The binder covered a largely helical surface of desampylase, an archaeal protein, where aromatic side chains and a proline lay among charged residues, with a leucine and a phenylalanine nearby. All structures and binding effects described here were computed, and none was tested by experiment.

Target sequence: MEPQMNADERRLNVSYQEKSRLFSSLRIEELRIPRTELDLIQAELEENKPYEACGVLIGNIDGMITHVEKALHIRNVKRTHSSFELDPKEHYNAWNEAEKNGKEIVGVYHTHPVSSAVPSLWDRETMENAPSVWLIAGADGMRAYIWENGLKSVKIIDV

Starting minibinder, 72 residues: MTEEEEELYYYQALRFIYLLRSAARKGIISEEEAERQIARLKDLYENDQKAFYAEIEKIAKEFGEPPPAPLR

Structure prediction before any mutation:
């Protein structure tokens, strides 16, 4: 048999248009989140200094808008001042409970107790592998982001 | 499993659940298909680790995503 592209290469070539849809930018323009939840995240920033606090955003996505109902704290398994990692067991349990209630995890949040709300190099590597909205509470305020072939800002609208 | 392997197992579940949700939002699969596949992944995750890894490897190939990291 003549040497051919392997099965994976052939499938990619045949279905490129379908697979390229998956790599098109996820377009989220707004993060709508209750003021009360923003206040809770700010309190977590203050209460956990000098460590980063983190958690998940629970709600639904509708078109280009992420609707948050609840910011749920998750234990940060890192003990550094410049990184975070969601406790994976708590993260999975939060997902499972959200799904049981007809909701989903629509984003991740964490705090920067001493730096700005700009993603670190470590944050950017995580964002590249997780297509969800990121909310960062920093020393200079709160900002939201998504990874769409690069880092993109998302507008925060308190409700 | 070791603690490290258990953490990786949780991360692989979350990664592929989020992948399926994203694919549905982009219209690559329907919302109903995503729900069905997520339910299947949850069942395999909880009940059959070997089948779970085979399934996420298949999903990664179908969507042109990097393969799942193997357990060590």
């Amino acid at each position: 048999m003549e040497p051919q592209m392997n099965a994976d290469e052939r499938r990619l070539n045949v279905s490129y248009q379908e697979k390229s849809r998956l790599f098109s930018s996820l377009r989220i323009e707004e993060l709508r989140i209750p003021r009360t939840e923003l206040d809770l995240i700010q309190a977590e920033l203050e209460e956990n200094k000098p460590y980063e606090a983190c958690g998940v955003l629970i709600g639904n996505i509708d078109g280009m808008i992420t609707h948050v109902e609840k910011a749920l704290h998750i234990r940060n398994v890192k003990r550094t001042h410049s990184s975070f990692e969601l406790d994976p067991k708590e993260h999975y349990n939060a997902w499972n409970e959200a799904e049981k209630n007809g909701k989903e995890i629509v984003g991740v949040y964490h705090t920067h107790p001493v730096s700005s709300a700009v993603p670190s190099l470590w944050d950017r590597e995580t964002m590249e592998n997780a297509p969800s909205v990121w909310l960062i509470a920093g020393a200079d305020g709160m900002r939201a982001y998504i990874w769409e072939n690069g880092l993109k800002s998302v507008k925060i609208i308190d409700v | 499993m070791t603690e490290e392997e258990e953490e990786l197992y949780y991360y692989q579940a979350l990664r592929f659940i989020y992948l399926l949700r994203s694919a549905a939002r982009k219209g690559i699969i329907s919302e109903e298909e995503a729900e069905r596949q997520i339910a299947r992944l949850k069942d395999l995750y909880e009940n059959d680790q070997k089948a779970f890894y085979a399934e996420i490897e298949k999903i990664a190939k179908e969507f042109g995503e990097p393969p799942p990291a193997p357990l060590r």

Each variant was made from the best design so far and compared with it. Substitutions always refer to the binder.

## Variant 1: F63I

Phe63, in the binder's third helix, rested against target Leu22. With isoleucine there, predicted affinity fell. The binder could not be placed reliably, perhaps because a branched side chain fitted less well than a flat ring.

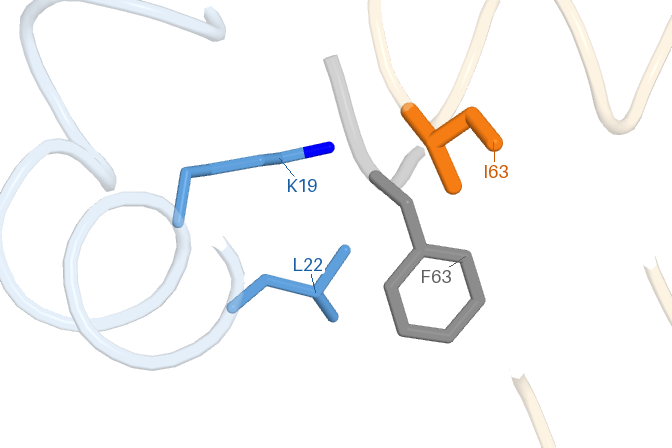
F63I overlaid on the earlier pose, with the old side chain gray, the new one orange and target Lys19 and Leu22 blue. Dashes in these pictures mark polar contacts in a single prediction; the text follows the consensus of the predictions, so the two can differ.

## Variant 2: L14T and I28D

Binder Leu14, in the first helix, packed against target His91, while loop residue Ile28 grazed target Leu22. Predicted affinity fell, and no dependable pose emerged. Both substitutions traded hydrocarbon for polar groups, which are costly to bury, so either could have been responsible.

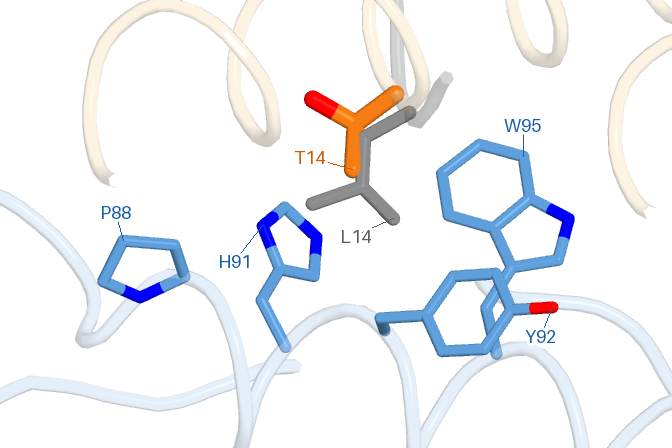
L14T beside target Pro88, His91, Tyr92 and Trp95.

## Variant 3: Y10H and E65M

Binder Tyr10, in the first helix, lay across target Pro88, Lys89 and Tyr92, and loop residue Glu65 met target Leu22 and Phe23. Predicted affinity held about level. His10 lost target Tyr92 and Met65 kept only target Phe23. Binder Leu19 picked up target Leu22, possibly compensating, while binder Tyr11 lost its hydrogen bond to target Glu85.

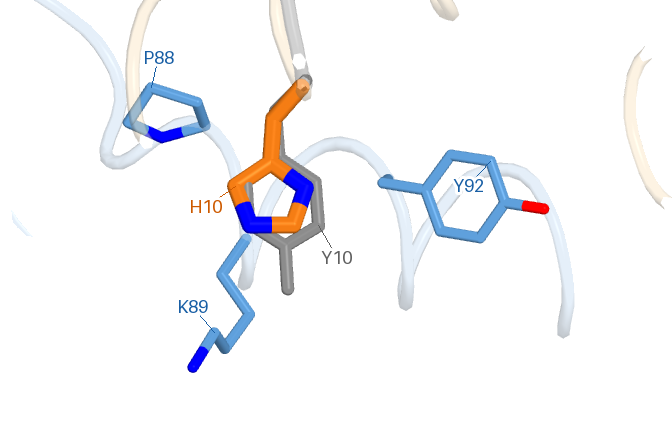
Y10H with target Pro88, Lys89 and Tyr92.

## Variant 4: Y18K

Tyr18, in the binder's first helix, hydrogen-bonded to target His91 and packed against it and Ile105. Predicted affinity fell with lysine, and the pose became uncertain. A flexible, charged chain probably could not replace a rigid ring and its hydroxyl.

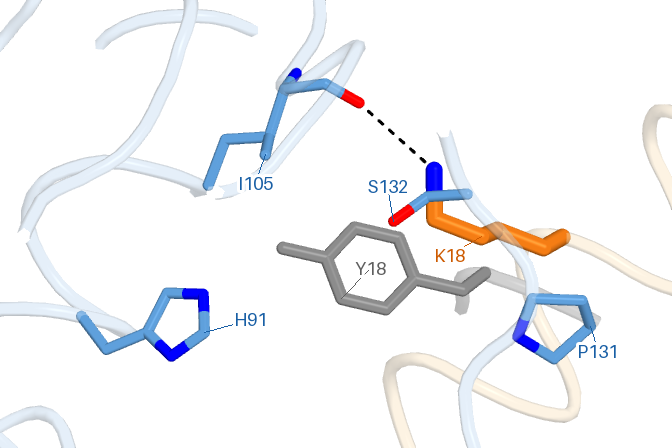
Y18K among target His91, Ile105, Pro131 and Ser132.

## Variant 5: I28L and F63H

Binder Ile28 and Phe63 both touched target Leu22, the former only lightly. There was little change in predicted affinity. In a shifted pose, Leu28 brushed target Glu9 and His63 had no stable partner. New contacts may have offset the loss: binder Leu14 reached target Trp95, and binder Ser22 hydrogen-bonded to the backbone of target Leu22.

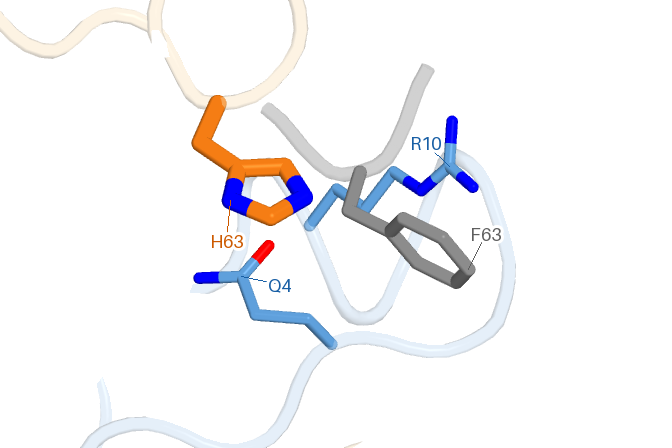
F63H near target Gln4 and Arg10, with the old binder overlaid on the new pose.

## Variant 6: Y18W

Tryptophan replaced binder Tyr18, the partner of target His91 and Ile105. Predicted affinity fell, with no convincing placement of the binder. Aromatic character alone was apparently insufficient, as tryptophan is bulkier and lacks the hydroxyl.

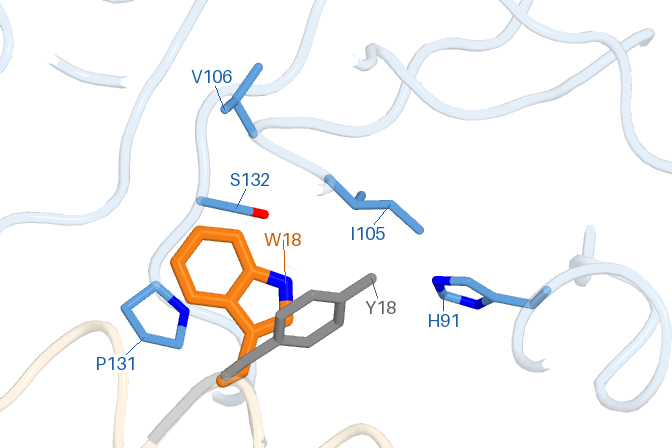
Y18W overlaid on the earlier pose, near target His91, Ile105 and Pro131.

## Variant 7: E46F and G64Y

Binder Glu46, in the second helix, hydrogen-bonded to target Tyr92, and loop residue Gly64 skimmed target Lys19. Predicted affinity stayed much the same, so the starting design remained the best so far. The pose shifted, with Phe46 just reaching target Asn96 and Tyr64 finding no lasting contact. Neither ring seemed to bury enough surface to help.

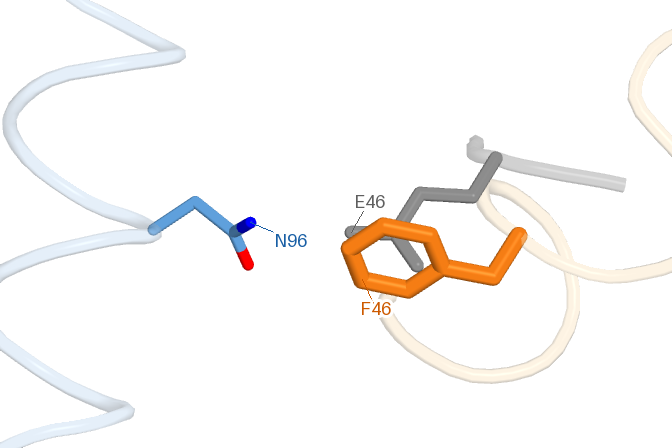
E46F beside target Asn96, with the old binder overlaid on the new pose.

## Variant 8: A69I

Ala69, in the binder's terminal loop, had no consistent target contact. Predicted affinity rose, and A69I was carried forward. Ile69 packed against target Arg10 and Val14, plausibly burying more nonpolar surface. As the pose shifted, binder Tyr18 gained target Phe23, and binder Leu19 and Ser22 engaged target Leu22, although binder Tyr11 let go of target Glu85.

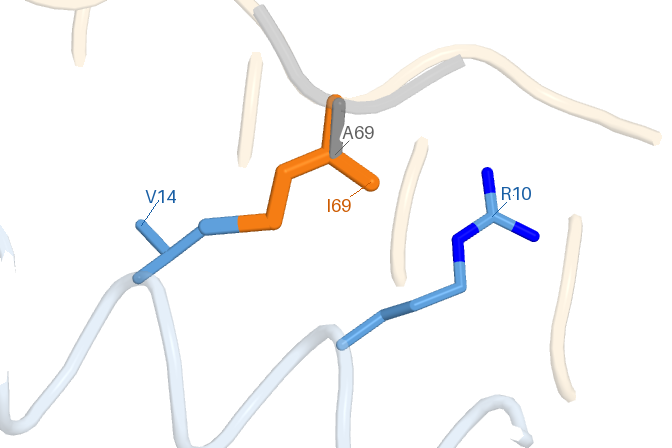
A69I with target Arg10 and Val14, the old binder overlaid on the new pose.

## Variant 9: L14V and R25E

Binder Leu14 now touched target His91 and Tyr92, while Arg25, farther along the same helix, formed a salt bridge with target Glu104. Predicted affinity fell sharply, and no reliable pose was found. Valine may have been too short, and Glu25 may have repelled target Glu104, but the effects could not be separated.

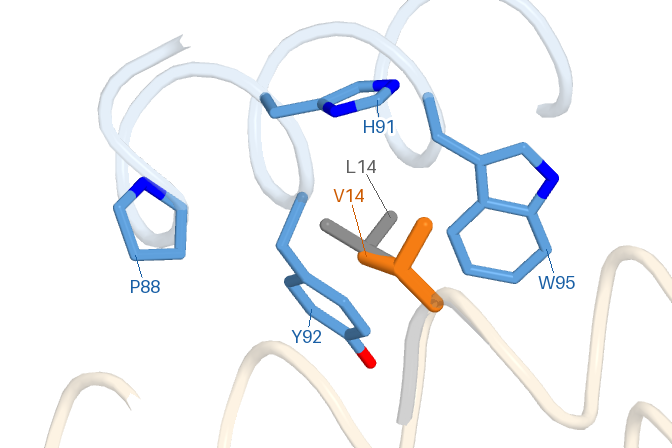
L14V overlaid on the earlier pose, with target Pro88, His91, Tyr92 and Trp95.

## Variant 10: Y18V and R72E

Binder Tyr18 contacted target Phe23 and hydrogen-bonded to target His91, whereas the terminal Arg72 only grazed target Arg10. A large fall in predicted affinity followed, leaving the pose unresolved. Losing tyrosine seemed the likelier cause, given earlier substitutions there, though the charge reversal could have contributed.

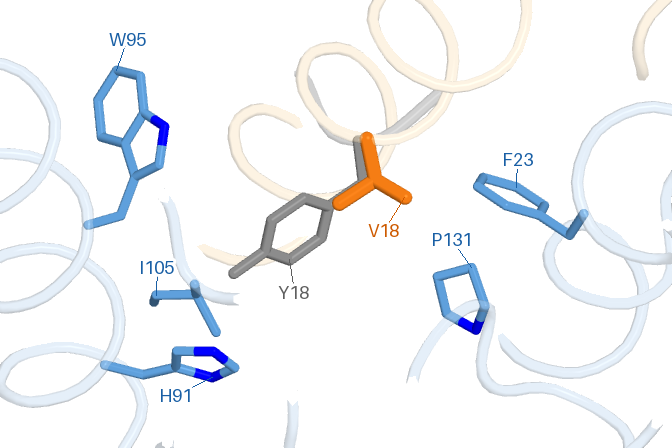
Y18V among target Phe23, His91, Trp95, Ile105 and Pro131.

## Variant 11: E7D and I69V

Binder Glu7, in the first helix, paired with target Arg11 and touched target Pro88, while Ile69 lay against target Arg10 and Val14. Predicted affinity rose greatly, making this the best design so far. Asp7 kept both contacts, Val69 had no steady partner, and binder Tyr11 regained its hydrogen bond to target Glu85 and packed against target Pro88. The shorter acid may have let the helix settle better, but neither substitution was tried alone.

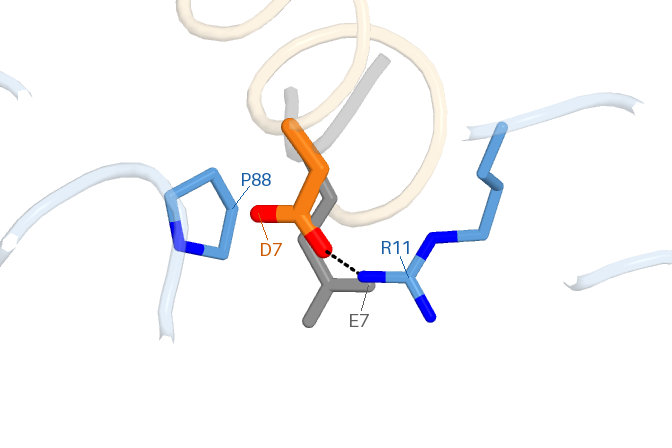
E7D beside target Arg11 and Pro88.

## Variant 12: Y18L

Binder Tyr18 sat against target Phe23, His91 and Ile105, still hydrogen-bonded to the histidine. With leucine, predicted affinity fell steeply and the binder had no trustworthy pose. Hydrophobic bulk apparently could not stand in for tyrosine's shape and polar tip.

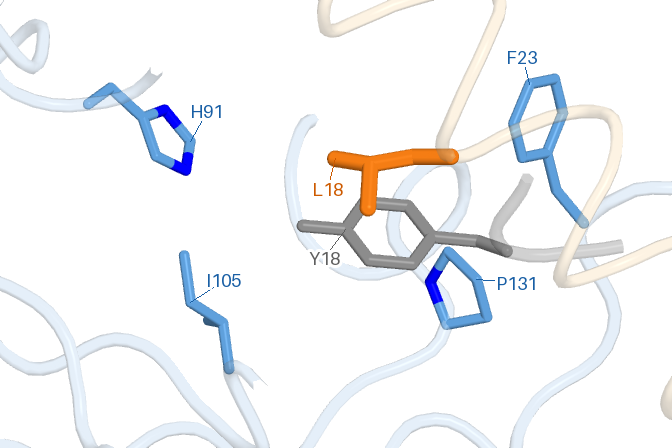
Y18L with target Phe23, His91, Ile105 and Pro131.

## Variant 13: I38R and V69I

Ile38, in the binder's second helix, leaned on target Trp95, and Val69 had no regular contact. Predicted affinity rose substantially, and both substitutions were kept. Arg38 retained target Trp95 and added a salt bridge to target Glu99, a plausible gain because arginine can lie along a ring while reaching an acid. Ile69 made no stable contact, though its contribution could not be excluded. In the shifted pose, binder Glu3 and Glu6 paired with target Arg75 and Lys89, respectively, while binder Asp7 lost target Arg11.

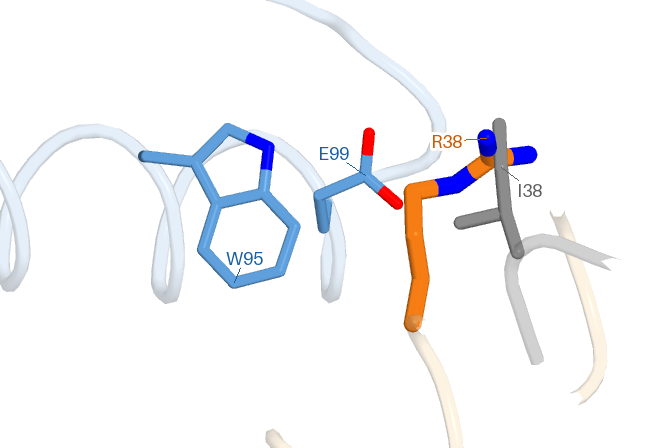
I38R beside target Trp95 and Glu99.

## Variant 14: Y11W and R38I

Binder Tyr11 hydrogen-bonded to target Glu85 and touched Pro88, while binder Arg38 spanned target Trp95 and Glu99. Predicted affinity fell heavily. The binder took a different pose, with Trp11 against target Arg11 and Ile38 against target Trp95 alone. The lost salt bridge, the larger ring or both may have been to blame.

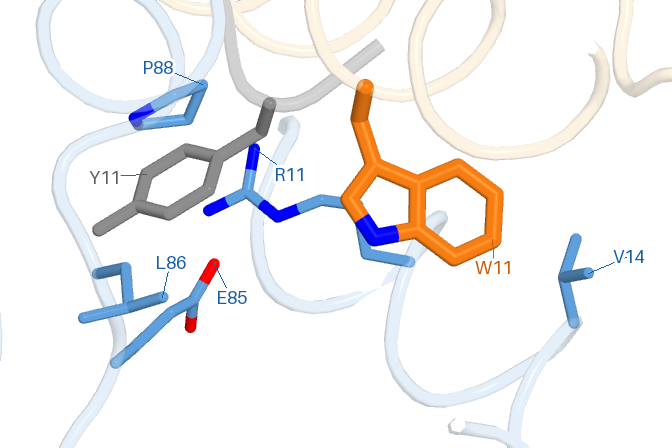
Y11W among target Arg11, Val14, Glu85, Leu86 and Pro88.

## Variant 15: R25F

Binder Arg25 formed a salt bridge with target Glu104. Phenylalanine brought a steep fall in predicted affinity. The ring met target Leu26 in a shifted pose, and binder Tyr45 lost target Asn96. Nonpolar packing seemed a poor exchange for the charge pair.

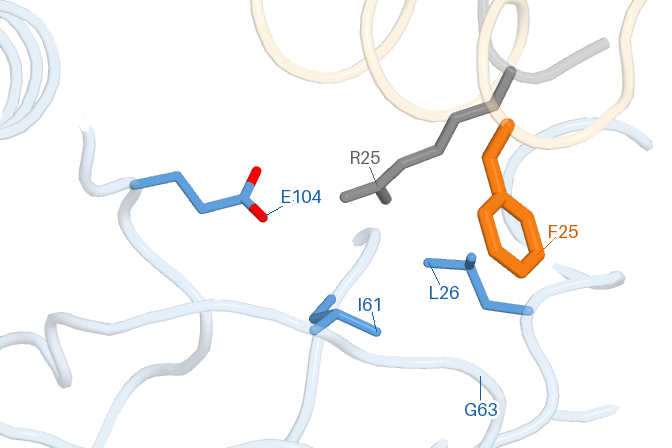
R25F with target Leu26, Ile61, Gly63 and Glu104.

## Variant 16: L19S and R25V

In the binder's first helix, Leu19 packed against target Leu12 and Lys19, and Arg25 paired with target Glu104. Predicted affinity fell markedly. The pose shifted, Ser19 touched target Tyr16, Val25 had no steady partner, and binder Glu46 lost its salt bridge to target Lys100. Removing arginine probably mattered again, and serine's smaller nonpolar surface may have added to the cost.

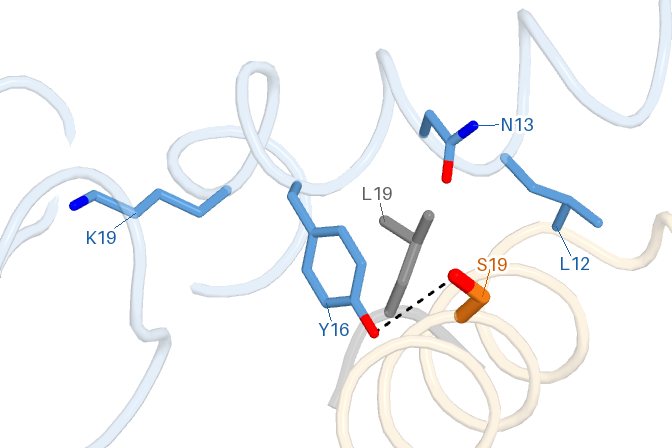
L19S near target Leu12, Asn13, Tyr16 and Lys19.

## Variant 17: Y11V and I17W

Binder Tyr11 engaged target Glu85 and Pro88, and Ile17, on the same helix, contacted target Tyr92 and Trp95. Predicted affinity fell. Val11 kept only target Pro88, and Trp17 only target Trp95. The pose shifted, bringing more of the helix against that tryptophan but breaking the salt bridges to target Arg75 and Lys89. The lost polar contacts may have outweighed the added packing.

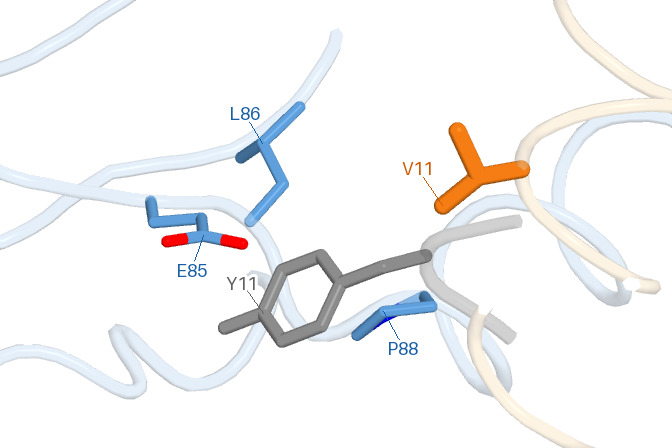
Y11V beside target Glu85, Leu86 and Pro88.

## The best design and what the target favored

Variant 13 was the best overall, carrying E7D, I38R and A69I, with predicted affinity far above that of the start.

Final sequence: MTEEEEDLYYYQALRFIYLLRSAARKGIISEEEAERQRARLKDLYENDQKAFYAEIEKIAKEFGEPPPIPLR

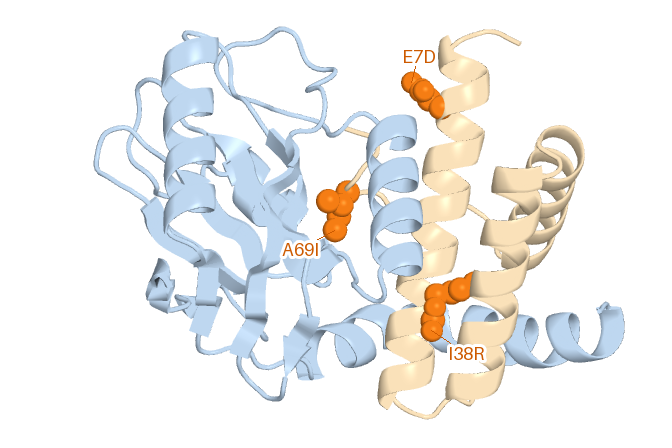
The final complex, with the target pale blue, the binder pale orange and side chains that differ from the start as orange spheres.

The predictions favored a first helix that laid binder Tyr10, Tyr11, Leu14 and Ile17 across target Pro88, His91, Tyr92 and Trp95. The clearest preferences were for tyrosine at binder position 18, hydrogen-bonded to target His91, and arginine at 25, paired with target Glu104. Aspartate at 7 and arginine at 38, the latter spanning target Trp95 and Glu99, were supported only by paired substitutions. Isoleucine at 69 helped on its own, although its contacts did not persist.

Binder positions 10, 46, 64 and 65 tolerated the paired changes tried, without gain. The models disfavored replacing Tyr18, removing the positive charge at 25 and placing isoleucine at 63, as well as, less certainly, shortening Leu14 or exchanging Tyr11.